# Shaping a minibinder for a zinc ribbon domain-containing protein

The starting design is a 65-residue minibinder that rests its helix and strands against a largely helical site on a zinc ribbon domain-containing protein from Anaerolineales.

Target sequence: MLACTCSDWQKQNKSLKTTGFRFCPWCGQLLSKGQPDEALLEKFRQRIKDDFQATDSWGTPDLPNMLVAARSVTDYRQTTGDLAGTLDLMLTFLEMGTWFTNEYGDIDEPYYEGLELMLDDFCALLLANPPLYETHNLSWRLTKLLRAGGDLGWGYGDYLSEQIGKVQRKFGDV

Starting design: MSKYEEMIFKFTGTESIERWIKLVLLAAKKMSEKNPDYIYLVSAKYDEKTGEATVTIRKLKKENQ

Backbone model:
Amino acid sequence: MLACTCSDWQKQNKSLKTTGFRFCPWCGQLLSKGQPDEALLEKFRQRIKDDFQATDSWGTPDLPNMLVAARSVTDYRQTTGDLAGTLDLMLTFLEMGTWFTNEYGDIDEPYYEGLELMLDDFCALLLANPPLYETHNLSWRLTKLLRAGGDLGWGYGDYLSEQIGKVQRKFGDV
Amino acid sequence: MSKYEEMIFKFTGTESIERWIKLVLLAAKKMSEKNPDYIYLVSAKYDEKTGEATVTIRKLKKENQ
């Protein structure tokens, strides 16, 4: 599928009345086969991991770091429109956020509520786009996430188990 | 005019918006507690036509004598 990465194309291409363009009508760049920019996706994976570990004046362990990481997921989605990559980053967020519950010491309920909200967004996006389940090793990664987080407190472990279970049953993995 | 930095969050969905905004407010409080040289101001704007909330944390460095 030929596409452009510019913001006008990403926002407006579905309203085009004709197809077969060779050049983007807004920015003039040559349309190309839609390869995700893997370097950009990897940059955002690393950015999310760094966000959970930030120590600058925006970065404070637990809730503030987690919210900065959540914004990085949103930034990727808004910049690229790449839903498969967004699912990858949402899961990266959940993996890192769950892992760092052991690193932050005094994790409180609002931090877990943020993880639950991201999990909700992940599940909703995936269930609205079933073919994307086959990308980015989601089945295996969901199983690992459940193993890592299933015993966590403040109701998060139970919520994680419930939501992952619903997804896995929907897609026949259990 | 004071120099400042901003971090902008955008949310959609009615129930999720309120929960995300609550978390942003708590995060700004934690940022202030850990970074006493700065003031973190939170504002929110909701567009009823689009169902999108825009929440901004504005970071300002405190003036020293």

The binder's helix lays W20, L23 and A27 across a hydrophobic patch that includes target L63, L67 and L117. On its first strand, F9 meets target L67 and R71, while binder M7, M31, Y40, I57 and K59 gather around W58 in a target loop.

All structures and outcomes here come from computation, not measurement. Each design is made from, and compared with, the current lead, initially the starting design. Mutations are always in the binder.

## The strands and the helix face

Design 1 makes S32A/E52L, in the helix and third strand, where neither original residue keeps contact with the target. What does this do to predicted binding?

Result: It strengthens, and this design becomes the current lead. L52 rests against target Q78 while A32 stays out of contact, so the leucine is the likelier contributor. The binder's I8 also gains a backbone hydrogen bond to target R71.

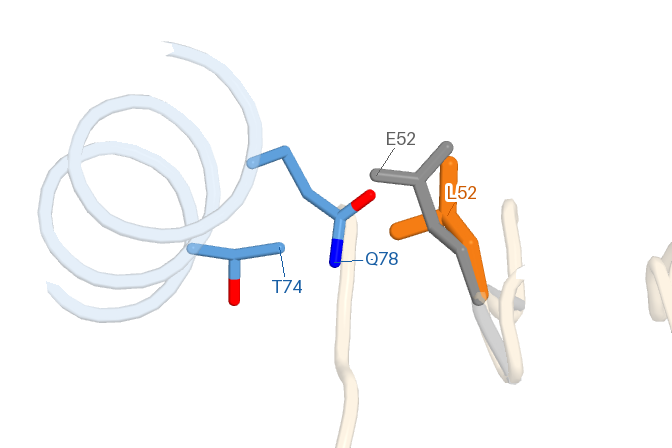
E52L near target T74 and Q78, with the old binder overlaid on the new pose, the old side chain gray, the new one orange and target residues blue. Dashes in these pictures mark polar contacts in a single prediction; the discussion ignores those that don't recur across predictions.

Design 2 makes F9I/F11M in the first strand. Both phenylalanines touch target L67, and F9 also meets target V68. How does predicted affinity change?

Result: It falls sharply. I9 only grazes target L67 and R71, and M11 only grazes target T74. Both are hydrophobic, so the shape of the lost rings probably matters.

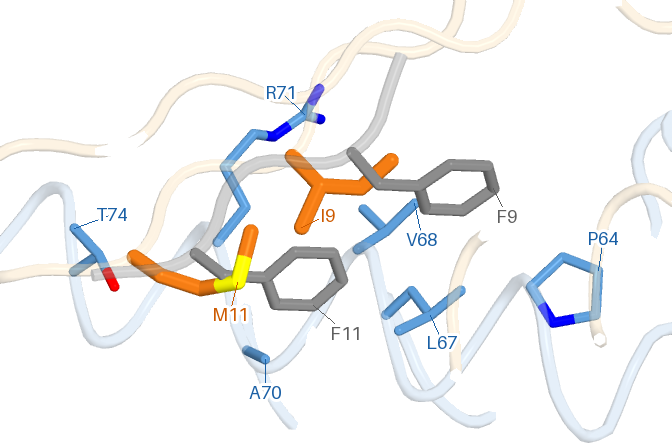
F9I/F11M beside target L67, V68, R71 and T74.

Design 3 makes F11N/W20L. F11 touches target L67, while W20 on the helix nestles among target L67, A70, G114, L117 and M118 and hydrogen-bonds to target D121. Is the prediction a gain, a loss or no change?

Result: A large loss, with no reliable placement of the binder. Leucine has neither tryptophan's bulk nor its ring NH, a plausible cause, though polar N11 may contribute.

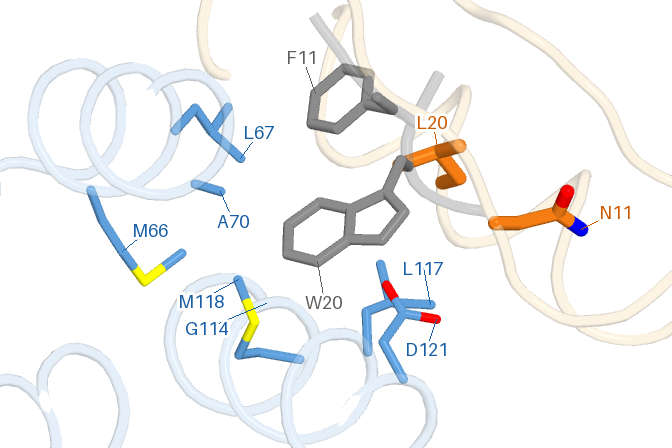
F11N/W20L with target L67, A70, L117, M118 and D121.

Design 4 makes E5I/F9H in the first strand. E5 brushes target S57 and W58, and F9 lies against target L67 and V68. How well is this binder expected to bind?

Result: Probably far less well, and its position on the target is uncertain. Histidine keeps a ring but is smaller and more polar, which may suit this hydrophobic spot poorly.

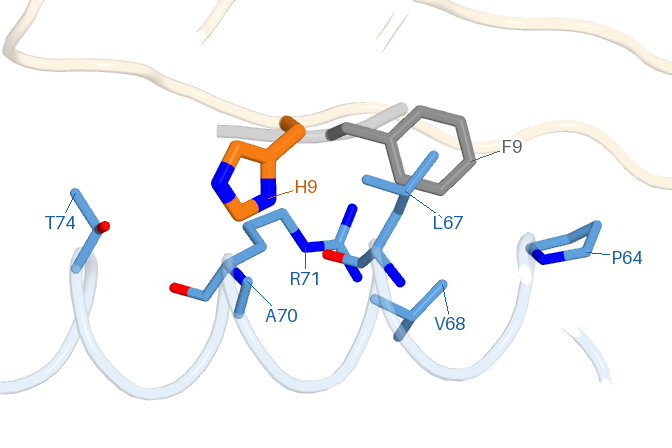
F9H near target L67, V68 and R71.

Design 5 makes E5Y/R19N. E5 skims the target loop, while R19 on the helix leans on target L117 and forms a salt bridge with target D120. What does the pair do to predicted binding?

Result: It weakens greatly. N19 still touches target L117 but cannot form the salt bridge, Y5 finds no lasting contact, and binder I57 leaves target W58. Either mutation could be responsible.

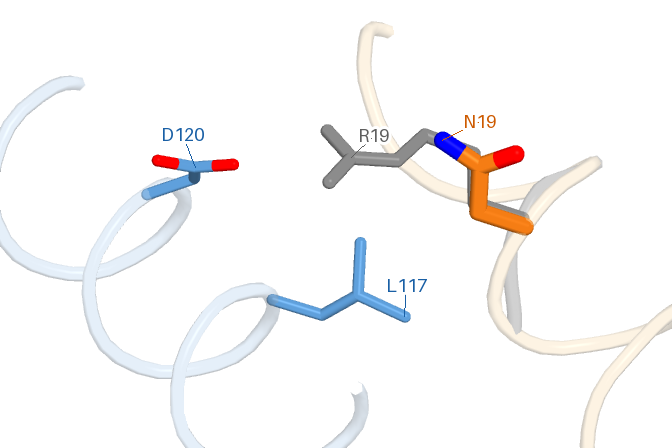
R19N beside target L117 and D120.

Design 6 makes E5D/F9A/I57L. E5 lightly touches the target loop, F9 covers target L67 and V68, and I57 on the third strand meets target W58. How does predicted affinity respond?

Result: It drops steeply, and no dependable bound arrangement emerges. Removing the F9 ring is the most drastic change and probably leaves a gap, but the other mutations cannot be excluded.

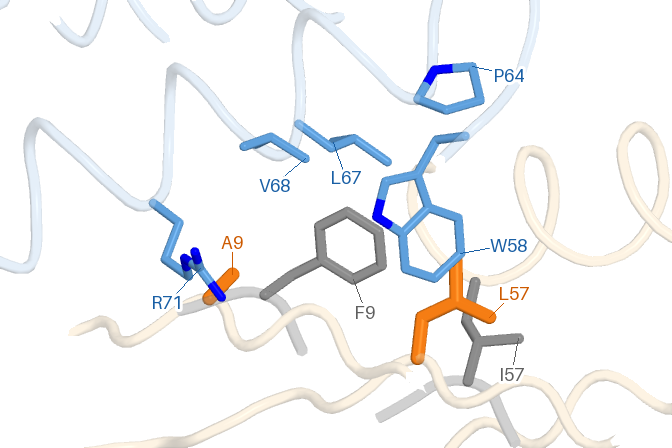
F9A/I57L with target W58, L67 and V68.

## The polar rim and neighbouring strands

Design 7 makes R19E/K30E in the helix. R19 touches target L117 and pairs with target D120, while K30 pairs with target D108. Predicted gain, loss or no change?

Result: A large loss, leaving the binder without a trustworthy pose. Both mutations put negative charge where a target aspartate had a positive partner, so repulsion is a likely explanation.

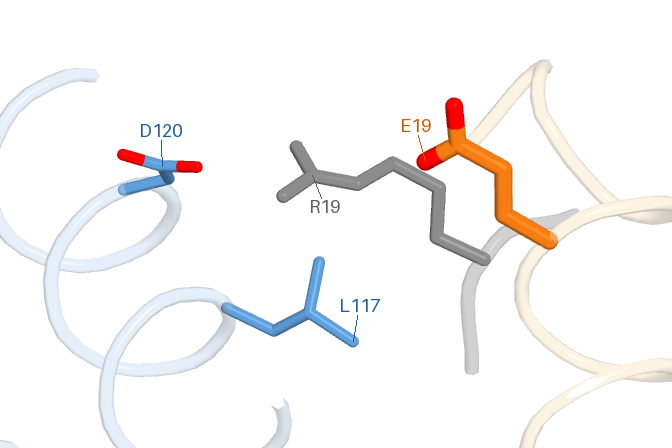
R19E, overlaid on the earlier pose, near target L117 and D120.

Design 8 makes T14D/Y38D/L52E. T14 in a loop and Y38 in the second strand have no stable contacts, and L52 touches target Q78. How well is it predicted to bind?

Result: Probably much less well. Neither aspartate engages the target, E52 just brushes target Q78, and binder K10 loses its hold on target R71 and T74. This fits a useful role for L52, although added negative charge could also hurt.

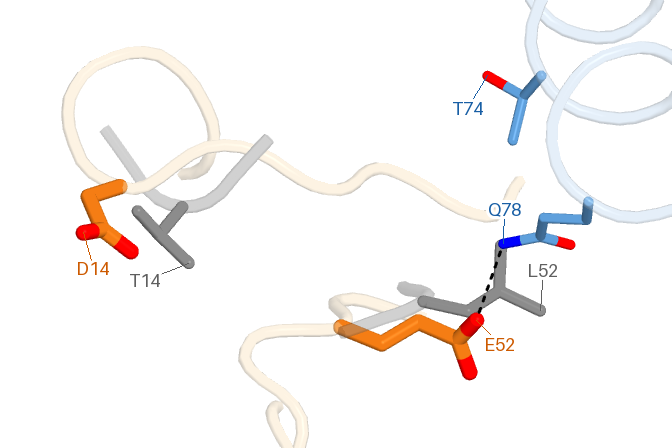
T14D/L52E with target T74 and Q78.

Design 9 makes F9N/K59L. F9 sits on target L67 and V68, while K59 on the third strand lies against target W58 and hydrogen-bonds to the backbone of target S57. What happens to predicted binding?

Result: It weakens severely, and the complex cannot be modelled with confidence. Asparagine offers little hydrophobic surface and leucine's side chain cannot hydrogen-bond, so both sites may suffer.

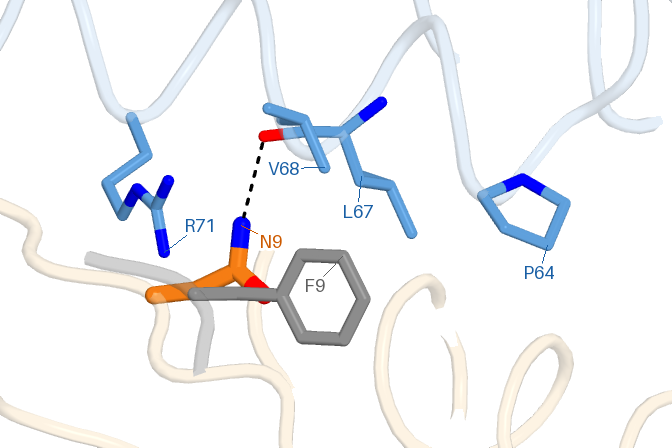
F9N among target P64, L67, V68 and R71.

Design 10 makes F9R/S16N. F9 contacts target L67 and V68, and S16, in the loop before the helix, hydrogen-bonds to target D121. What is the change in predicted affinity?

Result: It falls a long way. R9 still touches target L67 but brings positive charge close to target R71, the likelier source of trouble. N16 meets target L117 and hydrogen-bonds to target D120, while binder Y40 and K59 lose their packing against target W58.

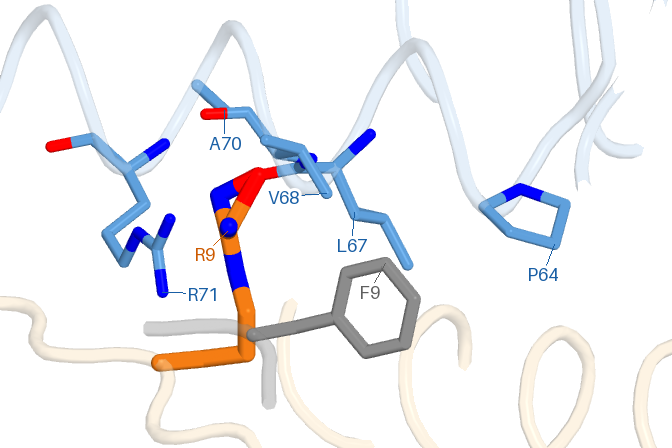
F9R beside target L67, V68 and R71.

## The target loop and the strand edge

Design 11 makes K34E/K59Q. K34 on the helix grazes target T60, and K59 holds target S57 and W58. Is a gain, a loss or no change expected?

Result: A large loss. E34 only skims target S57 and W58, and Q59 keeps no contact, suggesting that lysine's long reach helps there. Binder K10 also loses its salt bridge with target D75.

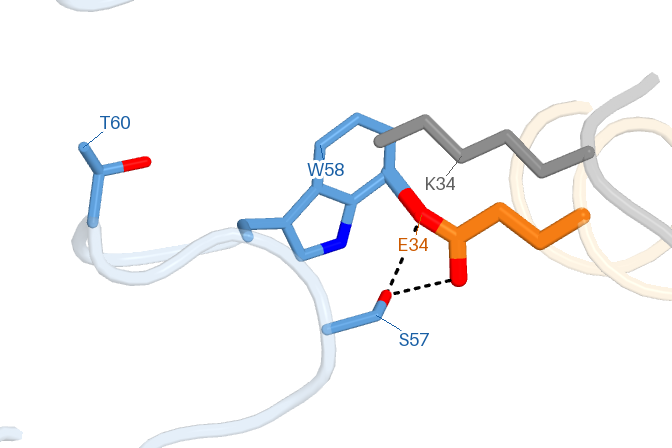
K34E near target S57, W58 and T60.

Design 12 makes K10Y/F11L in the first strand. K10 lies along target R71 and T74, with a backbone hydrogen bond to the latter and a salt bridge to target D75. F11 touches target L67. How well does the modelled binder bind now?

Result: Probably far less well. Y10 meets target Q78 instead, L11 has no regular partner, and binder I8 loses its backbone hydrogen bond. The strand appears to lose its polar anchoring.

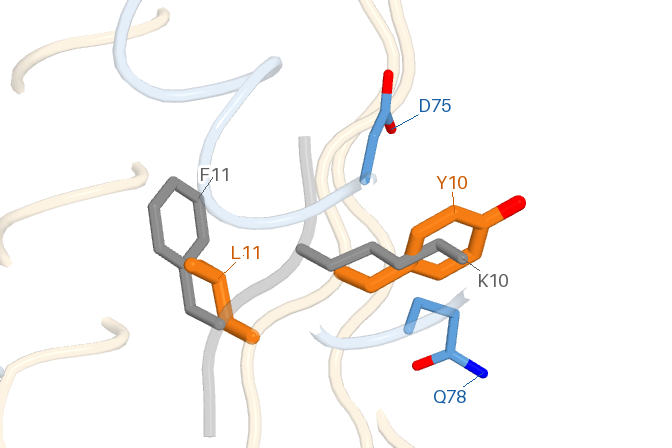
K10Y/F11L with target D75 and Q78, the old binder overlaid on the new pose.

Design 13 makes M31S/Y40W, in the helix and second strand. Both original residues press against target W58, and M31 also touches target P64. What does this do to computed binding?

Result: It weakens greatly. W40 keeps contact with target W58, and S31 hydrogen-bonds to that residue's backbone. The new bond may not repay the loss of methionine's packing, though binder I8 and K10 also lose contacts with target R71.

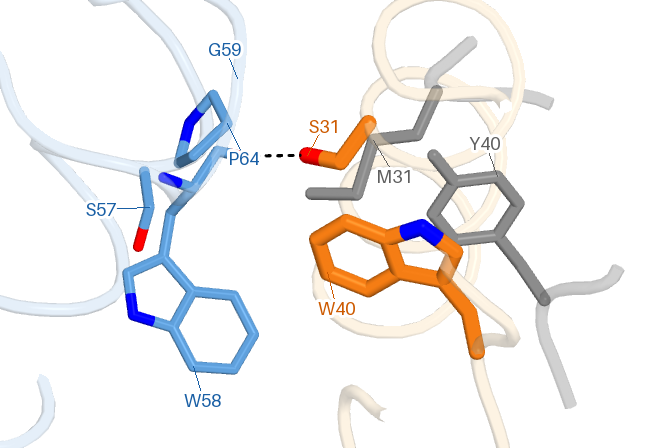
M31S/Y40W around target S57, W58, G59 and P64.

Design 14 makes I8M/T50Y/I57A. I8 on the first strand makes a backbone hydrogen bond to target R71, T50 sits in a loop without lasting contact, and I57 touches target W58. Where does predicted affinity go?

Result: Sharply down, with no convincing bound position. Alanine probably leaves target W58 less well covered, but the three effects cannot be separated.

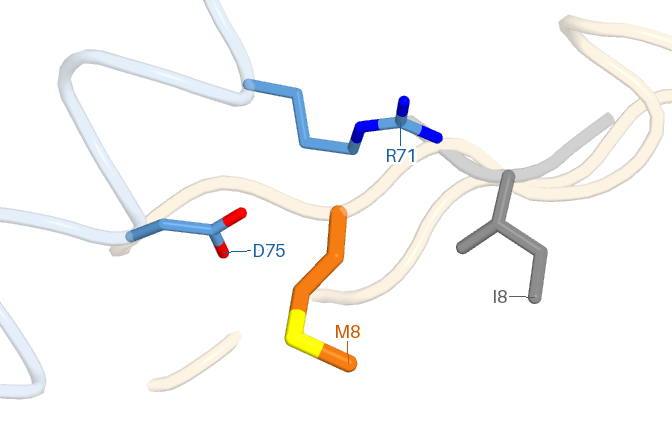
I8M, overlaid on the earlier pose, near target R71 and D75.

Design 15 makes F9W/T50E. F9 rests on target L67 and V68, and T50 has no consistent partner. Does the prediction show a gain, a loss or no change?

Result: A large loss. W9 touches target L67 and R71 and hydrogen-bonds to the former's backbone, while E50 stays unengaged. Binder I8 and K10 lose contacts, however, suggesting that the larger ring disturbs the strand.

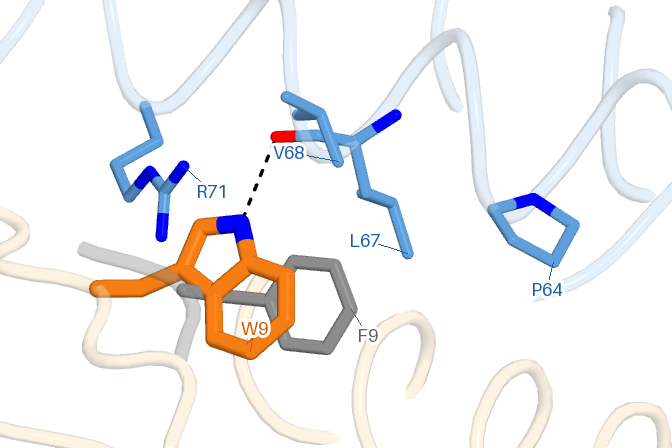
F9W among target P64, L67, V68 and R71.

## The helix and its preceding loop

Design 16 makes S16N/K30L. S16 hydrogen-bonds to target D121, and K30 forms a salt bridge with target D108. How well is this binder expected to bind?

Result: Probably better than before, and it becomes the current lead. N16 keeps the hydrogen bond and adds contact with target L117, while L30 brushes target L63. The added packing may explain the gain, and the salt bridge appears dispensable. S16N also occurs in design 10, which points further to F9R as the problem there.

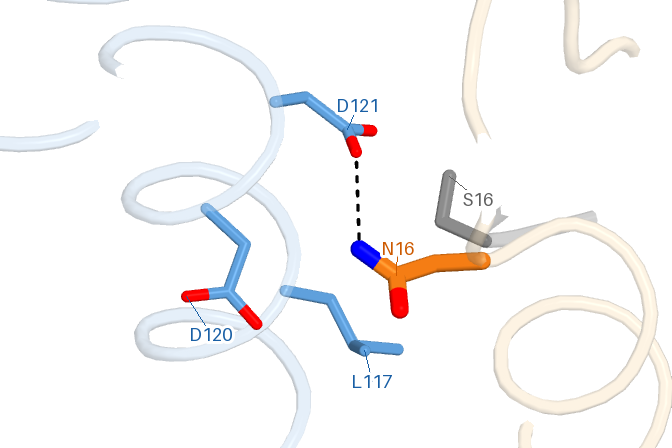
S16N beside target L117, D120 and D121.

Design 17 makes A27L/L30A/V55A. On the helix, A27 touches target L63 and L30 just reaches it, while V55 on the third strand keeps no target contact. What do these mutations do to predicted binding?

Result: It strengthens, and this design becomes the current lead. L27 spreads across target L63, P64 and L67, while neither new alanine engages. Binder W20 gains contact with target M66, though binder N16 loses its hydrogen bond. Fuller hydrophobic packing by L27 is the likeliest reason, but that mutation is not tested alone.

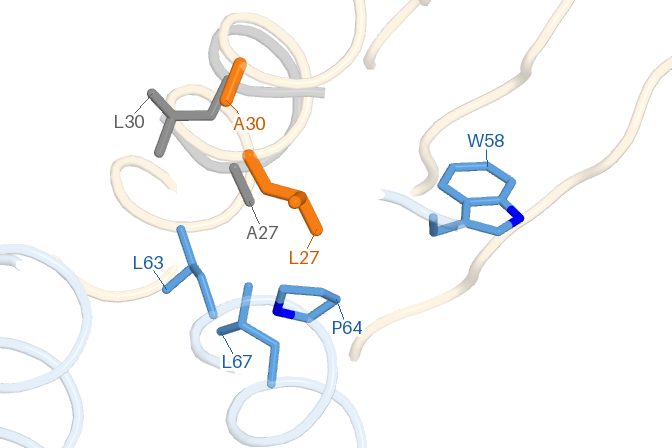
A27L/L30A with target W58, L63, P64 and L67.

## The whole interface

Design 17 is the best overall. It carries S16N/A27L/K30A/S32A/E52L/V55A and is predicted to bind far better than the starting design.

Final design: MSKYEEMIFKFTGTENIERWIKLVLLLAKAMAEKNPDYIYLVSAKYDEKTGLATATIRKLKKENQ

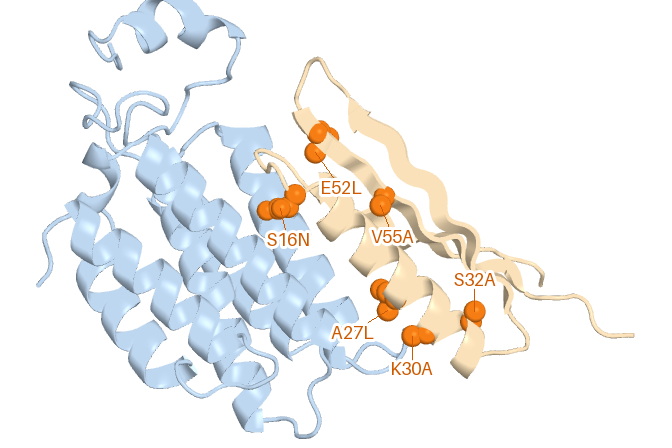
The final complex, with the target pale blue, the binder pale orange and side chains that differ from the start as orange spheres.

Because every design combines mutations, preferences at single positions remain inferences. The predictions favor a hydrophobic helix face over target L63, L67 and L117, with tryptophan at binder position 20 and leucines at 23 and 27. Beside it, they favor binder R19 facing target E113 and D120, and binder N16 against target L117.

Along the strands, they favor binder F9 and F11 on target L67, binder K10 paired with target D75, backbone hydrogen bonds to target R71 and T74, and binder L52 against target Q78. Around target W58, they favor keeping the binder's long or bulky M31, Y40, I57 and K59.

The predictions argue against making binder position 9 smaller, larger or more polar, shrinking binder W20, trimming the side chains around target W58, or turning negative charge toward the target's acidic rim.